Side-chain replacements in a minibinder against an archaeal metal-dependent transcriptional regulator

The target was a metal-dependent transcriptional regulator from a Candidatus Bathyarchaeota archaeon, possibly represented here by a single domain. The site was a largely helical surface with adjoining loops and a short piece of strand.

Target sequence: MHISIVEEEYLESIWKLERKYGLAKTTDLAKMLNVTLGTVSKMVKILEKKKFIIHEYHKGVKLTSKGVEVAIDVVRRHRLSERLLTDLLQVDWCKAHDEACRLEHGLSKYVTDLIEKALKNPNTCPHGNPIPKPNGELDEIPCIQLSNLSLGDTGVIVNITDESFNILKYAKDIGLTPGSILKVIDKIPFDNLLIIDINGITRTLGPTITSSINVRKMIT

Starting 64-residue binder: MSRRDRRERRRQHREAEQAVDRNMRAGEDDITAEEFFYYGGYPLSDPYIRRLYDRLKRWQEARR

Co-folded model of the target and the binder:
Amino acid sequence: MHISIVEEEYLESIWKLERKYGLAKTTDLAKMLNVTLGTVSKMVKILEKKKFIIHEYHKGVKLTSKGVEVAIDVVRRHRLSERLLTDLLQVDWCKAHDEACRLEHGLSKYVTDLIEKALKNPNTCPHGNPIPKPNGELDEIPCIQLSNLSLGDTGVIVNITDESFNILKYAKDIGLTPGSILKVIDKIPFDNLLIIDINGITRTLGPTITSSINVRKMIT
Amino acid sequence: MSRRDRRERRRQHREAEQAVDRNMRAGEDDITAEEFFYYGGYPLSDPYIRRLYDRLKRWQEARR
């Protein structure tokens, strides 16, 4: 079955939203893809007719098993492309996501599997996100959103799920990268602010960044 | 209807209006007004949503 580049992008985006929220709202898709709701609605209609998604009236869309298979294949190509770009071609860590988006659509399964071998079978992308195995399995590390750490908790950064340049740049500049250790100094509920200590420096983080980063809580 | 439900309803109305306005500004008319509101999750039984639907439909017809 022929699947266009645009269709692949939608299925990947639906997959990400479904994992975060339990379903993908069409309005969230429009924001994520920077397109109108009319454009999203047209594509959702096409994907529903092709049986890649189920539309739940008044709620949003979810992937079928067929849709998940396509989405996971796109995610695998994407995350291996990121590793190729950063590890071999020394592309800027903050630009790797955007450059991988341009590269991934040209990768066959054959070349993708060879890239994985050449890179020594990496488990995660440069931003800490798990790389699906060839059989579609996804080995996830137990983690929670940074926004959900409690006052006084120490955490280790696992991954950054919003890989836009601005999020990655900000994260890199203040040391919020996979493997970094932070401590929650204060929580300010009024504005959903988190005050952390990272690398000996106090930082104030808003919900945009704290909802985009997953951590593993350290037991002391 | 609770205060939370009224606030959520008003938020939905604003969201729908913005979506219609962006669609018109972009000049996109290759999906029906019915499909736009169906996939957008905006029920036509709501009088405010119905007015947005009528506006979009008239705009689409004027472009022919």

All structures and binding effects described here were inferred by computation, and none was observed experimentally. Each round made one replacement in the binder and compared the result with the best design so far, the incumbent.

Round 1 introduced A19N in the binder's first helix, and predicted binding improved. Asparagine lay against target Leu37, as alanine had, while binder Glu15 lost its hydrogen bond to target Thr27. These contacts did not account for the improvement. A19N was carried forward.

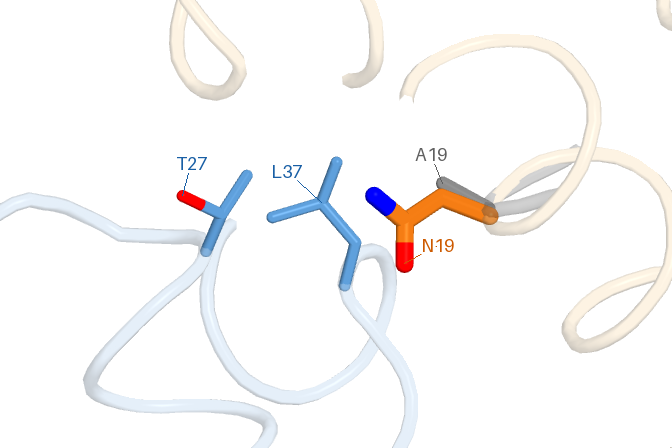
A19N beside target Thr27 and Leu37, with the old side chain in gray, the new one in orange and target residues in blue. Each close-up shows one of several predicted models, with close polar atoms joined by dashes; the discussion ignores those that don't recur across predictions.

Round 2 tested Y39E in the second helix, and the modelled interaction got weaker. Tyrosine had packed against target Ser41, Val44, Lys45 and His55 and hydrogen-bonded to Glu48. Glutamate kept the backbone hydrogen bond to target Thr26 but packed only against Thr26, Leu37 and Ser41. Binder Asn19, Ile31 and Glu35 also lost packing. A shorter, acidic side chain probably could neither fill the space nor partner target Glu48.

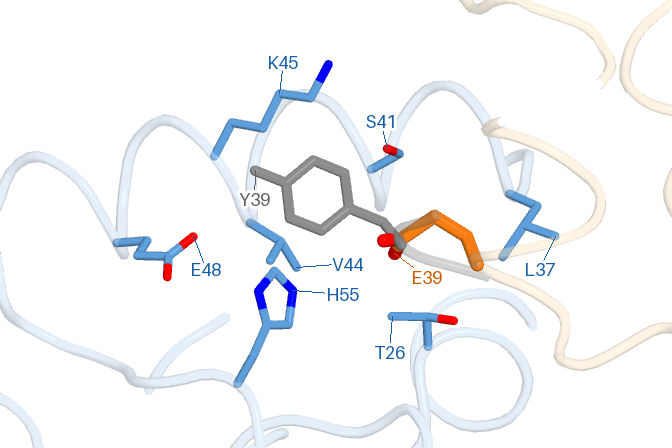
Y39E with target Thr26, Leu37, Ser41, Val44, Lys45, Glu48 and His55.

In round 3, the neighboring replacement Y38E reduced predicted binding. Both side chains touched target His55 and Tyr57, so the partners were unchanged. An aromatic ring may cover these target rings better than a charged group that prefers water.

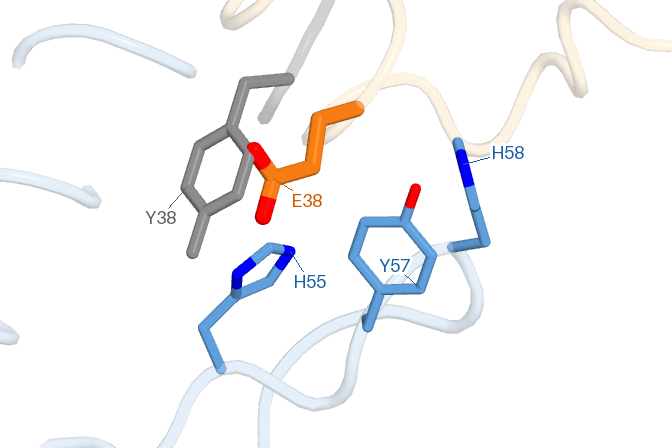
Y38E with target His55, Tyr57 and His58.

Round 4 placed I31L in the loop between the binder's first two helices and gave a large predicted loss. Leucine retained isoleucine's packing against target Lys42 and added Ser41. The two residues are the same size, so moving the branch away from the backbone may have spoiled the fit.

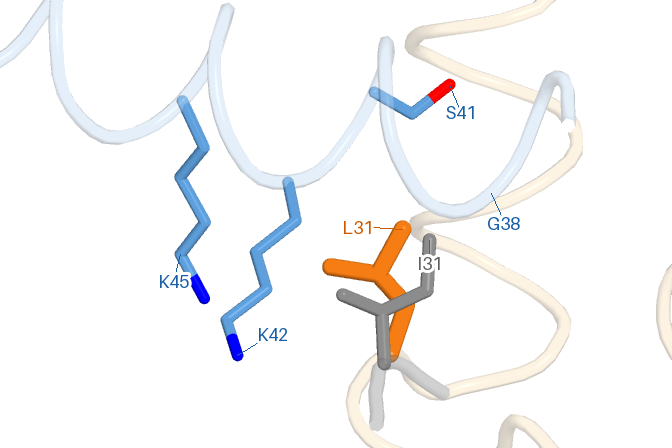
I31L with target Gly38, Ser41, Lys42 and Lys45.

With E28A in round 5, predicted binding was weaker. This loop glutamate had hydrogen-bonded to target Thr36 and Thr39 and packed against Thr36. Alanine, short and unable to form side-chain hydrogen bonds, held no steady contact with the target, which probably contributed to the loss.

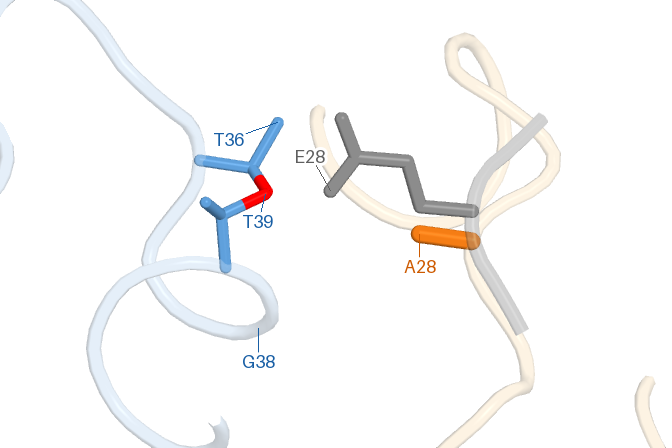
E28A with target Thr36, Gly38 and Thr39.

Round 6 made Y42F in the loop after the second helix, for a predicted gain. Tyrosine had rested on target Leu37, whereas phenylalanine touched both Leu37 and Thr27, and binder Glu15 recovered its hydrogen bond to Thr27. Removing the hydroxyl may have let the ring settle against this partly nonpolar patch. Y42F joined A19N in the incumbent.

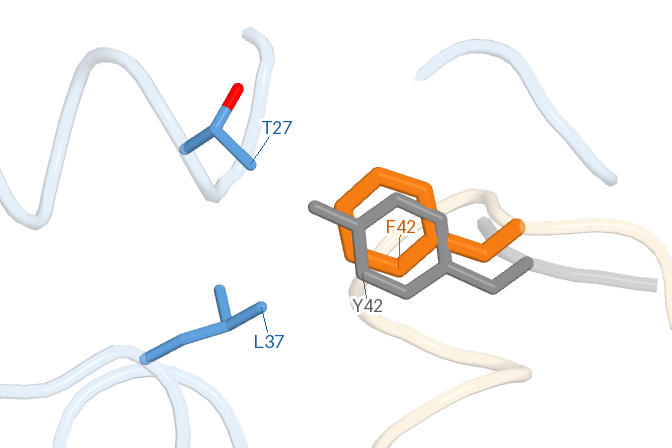
Y42F with target Thr27 and Leu37.

E28D, in round 7, left predicted binding essentially unchanged. Aspartate preserved the hydrogen bonds to target Thr36 and Thr39, added one to the Thr39 backbone, and packed against Gly38 instead of Thr36. A shorter carboxylate apparently served equally well, and the incumbent kept glutamate.

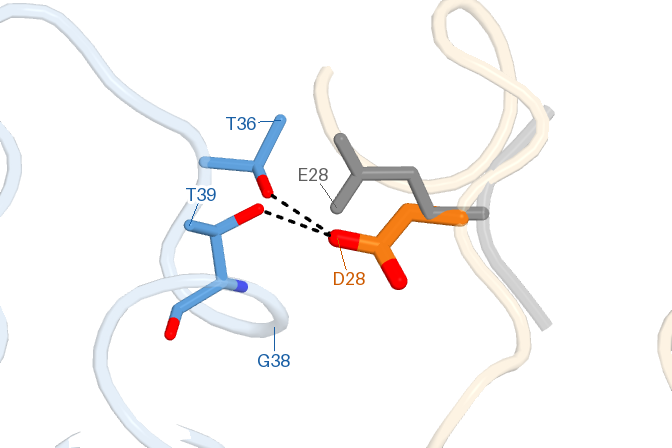
E28D with target Thr36, Gly38 and Thr39.

Round 8 tested E15N in the first helix, and the modelled interaction became much weaker. Asparagine still touched and hydrogen-bonded to target Thr27, but glutamate's salt bridge to target Lys31 was gone. That charge pairing may have outweighed any repulsion from nearby target Asp28. Asparagine is also less favorable in a helix.

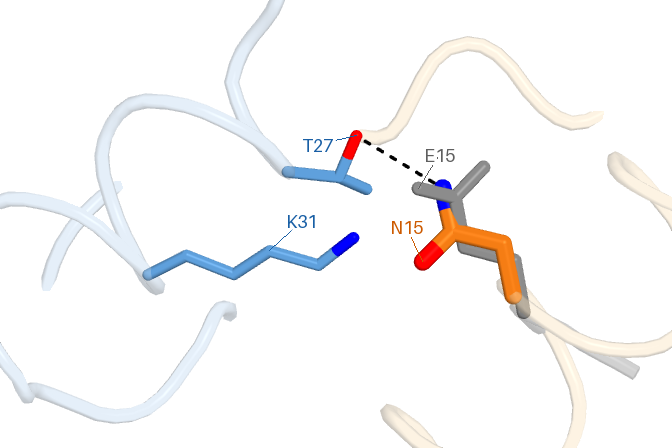
E15N with target Thr27 and Lys31.

In round 9, E28L brought a predicted loss. Leucine kept glutamate's packing against target Thr36 but could not hydrogen-bond to Thr36 or Thr39. Nonpolar contact alone seemed insufficient beside these hydroxyl-bearing residues.

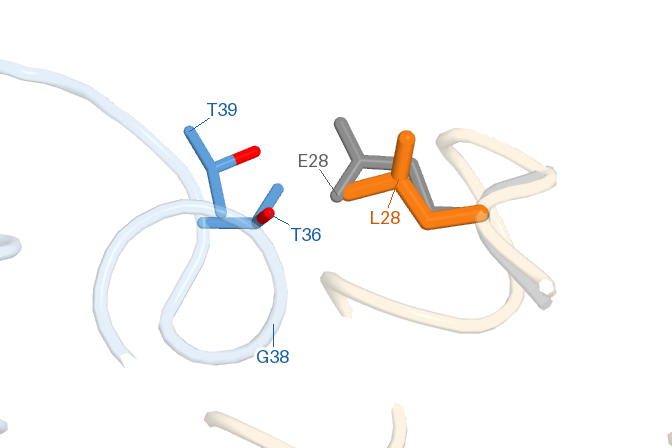
E28L with target Thr36, Gly38 and Thr39.

Round 10 lengthened another loop residue with D30E, and predicted binding stayed about the same. Either acid packed against target Lys42 and formed a salt bridge with it, although the variant lost the hydrogen bond from binder Glu28 to target Thr36. The flexible lysine could probably accommodate both lengths. Aspartate was retained.

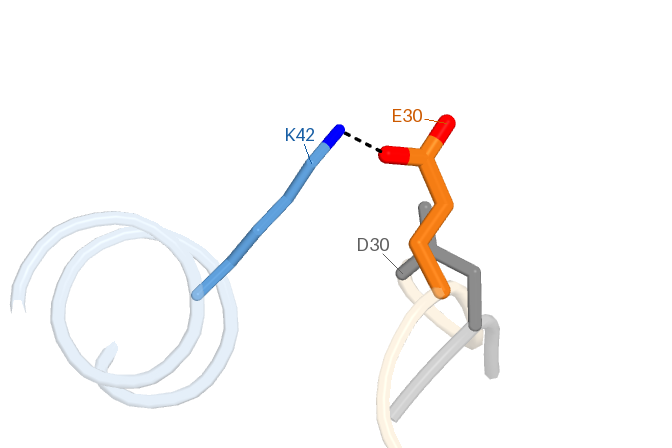
D30E with target Lys42.

Y39R followed in round 11 and greatly reduced predicted binding. Arginine formed a salt bridge with target Glu48 and kept the contacts with Thr26, Ser41 and Lys45, but gave up tyrosine's packing against Val44 and His55. Binder Glu35 lost its salt bridge to target Lys45, while binder Glu28 gained a hydrogen bond to the target Thr39 backbone. As with glutamate at position 39, charge appeared to be a poor substitute for the ring.

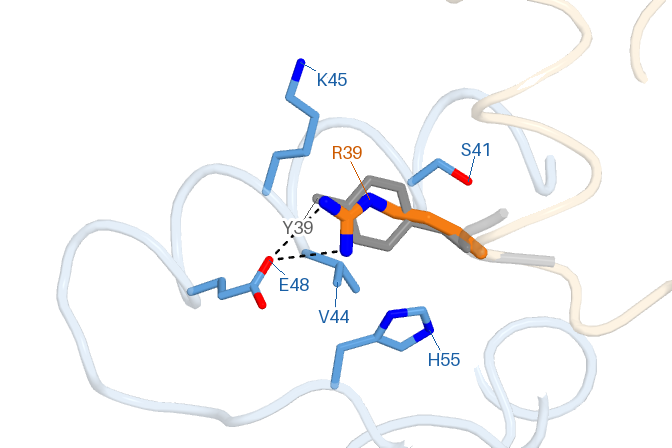
Y39R with target Ser41, Val44, Lys45, Glu48 and His55.

In round 12, I31M made predicted binding much weaker. Isoleucine had sat against target Gly38 and Lys42, but the methionine variant could not be placed reliably, so its contacts were uncertain. Like leucine, methionine lacks a branch next to the backbone, which may help shape this loop.

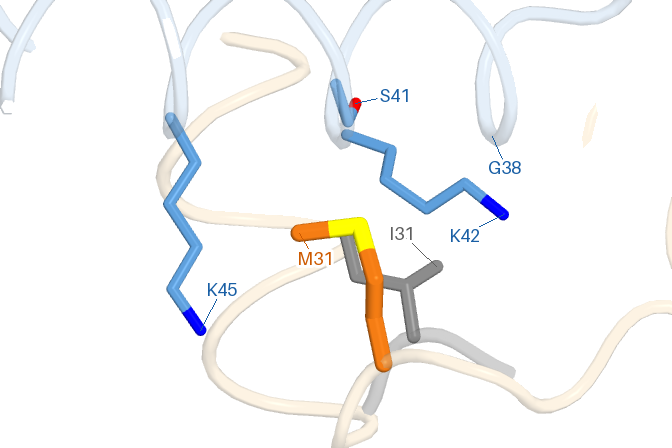
I31M with target Gly38, Ser41, Lys42 and Lys45.

Round 13 added a hydroxyl in the second helix with F36Y, producing a large predicted loss. Both rings lay against target Leu37 and Gly38, but binder Asn23 no longer hydrogen-bonded to the Gly38 backbone. The hydroxyl may have crowded a close fit and disturbed that bond.

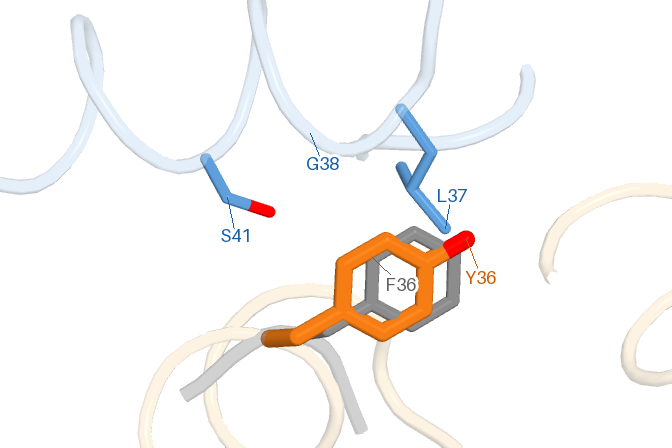
F36Y with target Leu37, Gly38 and Ser41.

Round 14 repeated Y39E, now alongside Y42F, and the modelled interaction was much weaker. Glutamate kept the backbone hydrogen bond to target Thr26 and formed a hydrogen bond to Ser41, but again lost tyrosine's contacts with Val44, Lys45, Glu48 and His55. Binder Ile31 and Glu35 lost packing, and binder Asn23 lost its bond to target Gly38. The tyrosine thus appeared to support surrounding contacts as well as its own.

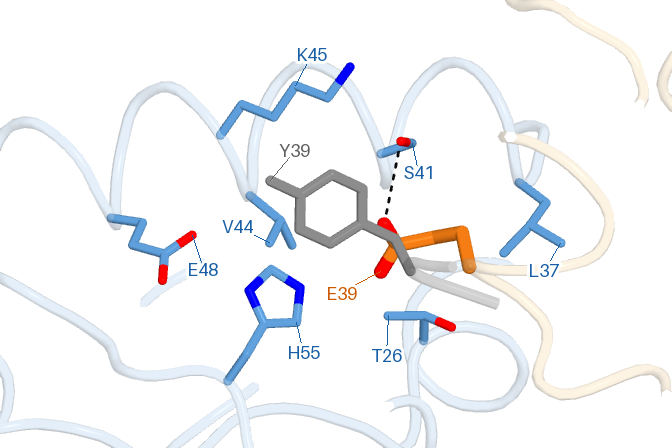
Y39E with target Thr26, Leu37, Ser41, Val44, Lys45, Glu48 and His55.

Predicted binding was reduced by E28H in round 15. Histidine reproduced glutamate's hydrogen bonds to target Thr36 and Thr39 and its packing against Thr36, so the contacts offered no explanation. Together with the alanine, leucine and aspartate variants, this suggested a preference for a carboxylate over a merely polar group.

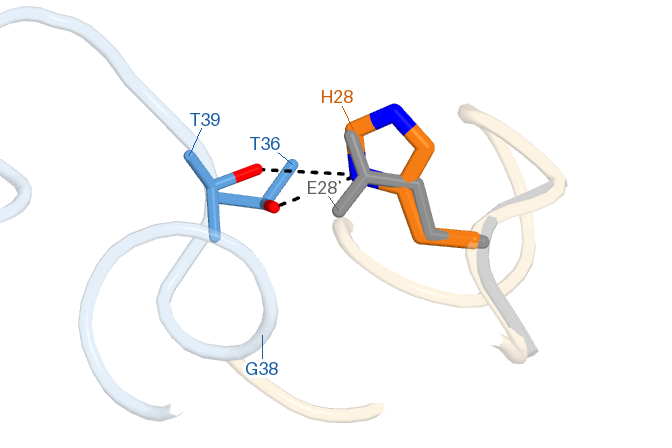
E28H with target Thr36, Gly38 and Thr39.

Round 16 tested I31V, and the modelled interaction got stronger. Packing moved from target Gly38 and Lys42 to Ser41 and Lys42. Leucine had touched the same pair with a large predicted loss, so shape probably mattered more than partners. Valine keeps isoleucine's branch beside the backbone with less bulk. I31V was added to the incumbent.

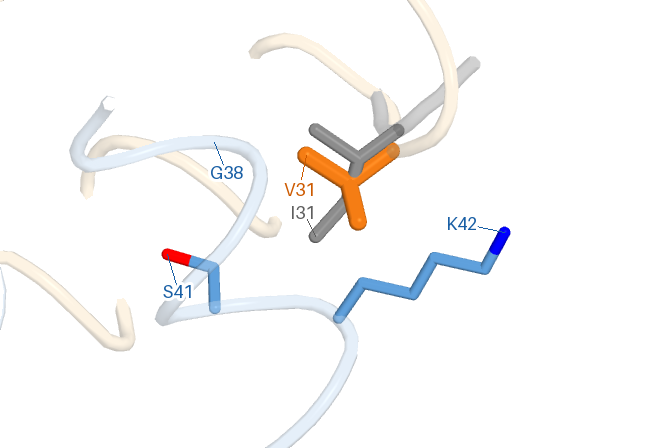
I31V with target Gly38, Ser41 and Lys42.

Round 17 tried E28D on this incumbent, with no appreciable change in predicted binding. The hydrogen bonds to target Thr36 and Thr39 persisted, and packing again shifted from Thr36 to Gly38. Binder Arg22 gained a hydrogen bond to target Asn34, while binder Asp30 lost its salt bridge to target Lys42, changes that may have offset each other. Glutamate stayed.

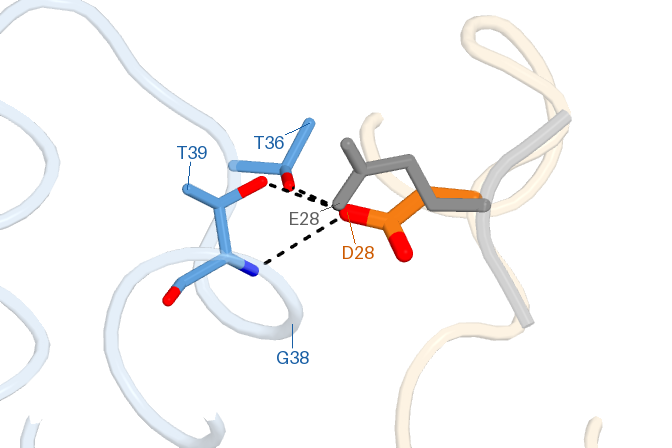
E28D with target Thr36, Gly38 and Thr39.

In round 18, G40L in the second helix weakened predicted binding. Glycine had only grazed target Thr26, Thr27 and Leu37. Leucine packed against Leu37, and the backbone of binder Gly41 gained a hydrogen bond to target His58. However, binder Phe42 lost contact with Leu37, and binder Tyr39 lost its hydrogen bond to target Glu48. The added bulk probably displaced these neighbors.

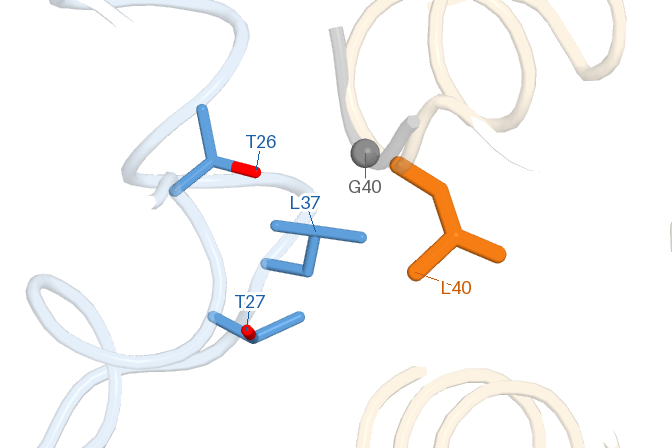
G40L with target Thr26, Thr27 and Leu37.

The best design overall was the incumbent from round 16, carrying A19N, I31V and Y42F. Its predicted binding was much stronger than that of the starting design, and its interface was modelled with confidence.

Final binder sequence: MSRRDRRERRRQHREAEQNVDRNMRAGEDDVTAEEFFYYGGFPLSDPYIRRLYDRLKRWQEARR

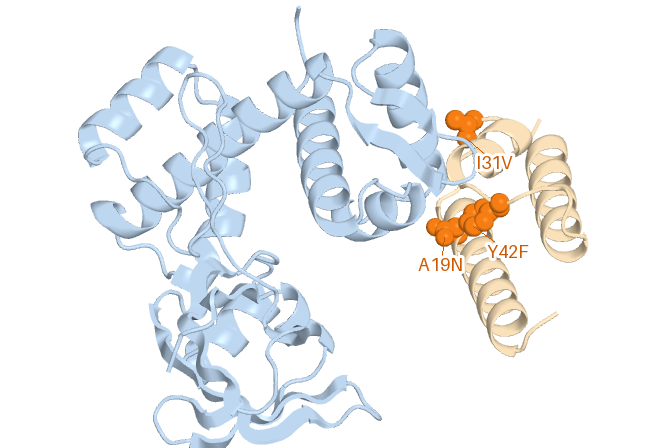
The final complex, with the target in pale blue, the binder in pale orange and side chains that differ from the start as orange spheres.

For this target, the predictions favored an aromatic core in and just after the binder's second helix. Tyr39 spanned target Ser41, Val44, Lys45 and His55 and hydrogen-bonded to Glu48, while binder Tyr38 covered target His55 and Tyr57. Near target Leu37, phenylalanine was preferred to tyrosine at binder positions 36 and 42, glycine to leucine at 40, and asparagine to alanine at 19. Binder position 31, against target Ser41 and Lys42, did best with a small side chain branched next to the backbone.

Around this core, the predictions favored acids: glutamate at binder position 15 near target Thr27 and Lys31, and either glutamate or aspartate at 28, facing target Thr36 and Thr39, and at 30, facing target Lys42. Binder Asn23, Glu35 and Pro43 contacted target Gly38, Lys45 and His58, respectively, but were not varied. The predictions argued against charged substitutes for the interface tyrosines, hydroxyls on the rings beside target Leu37, leucine or methionine at binder position 31, bulk at 40, and removal of the carboxylate at 15 or 28.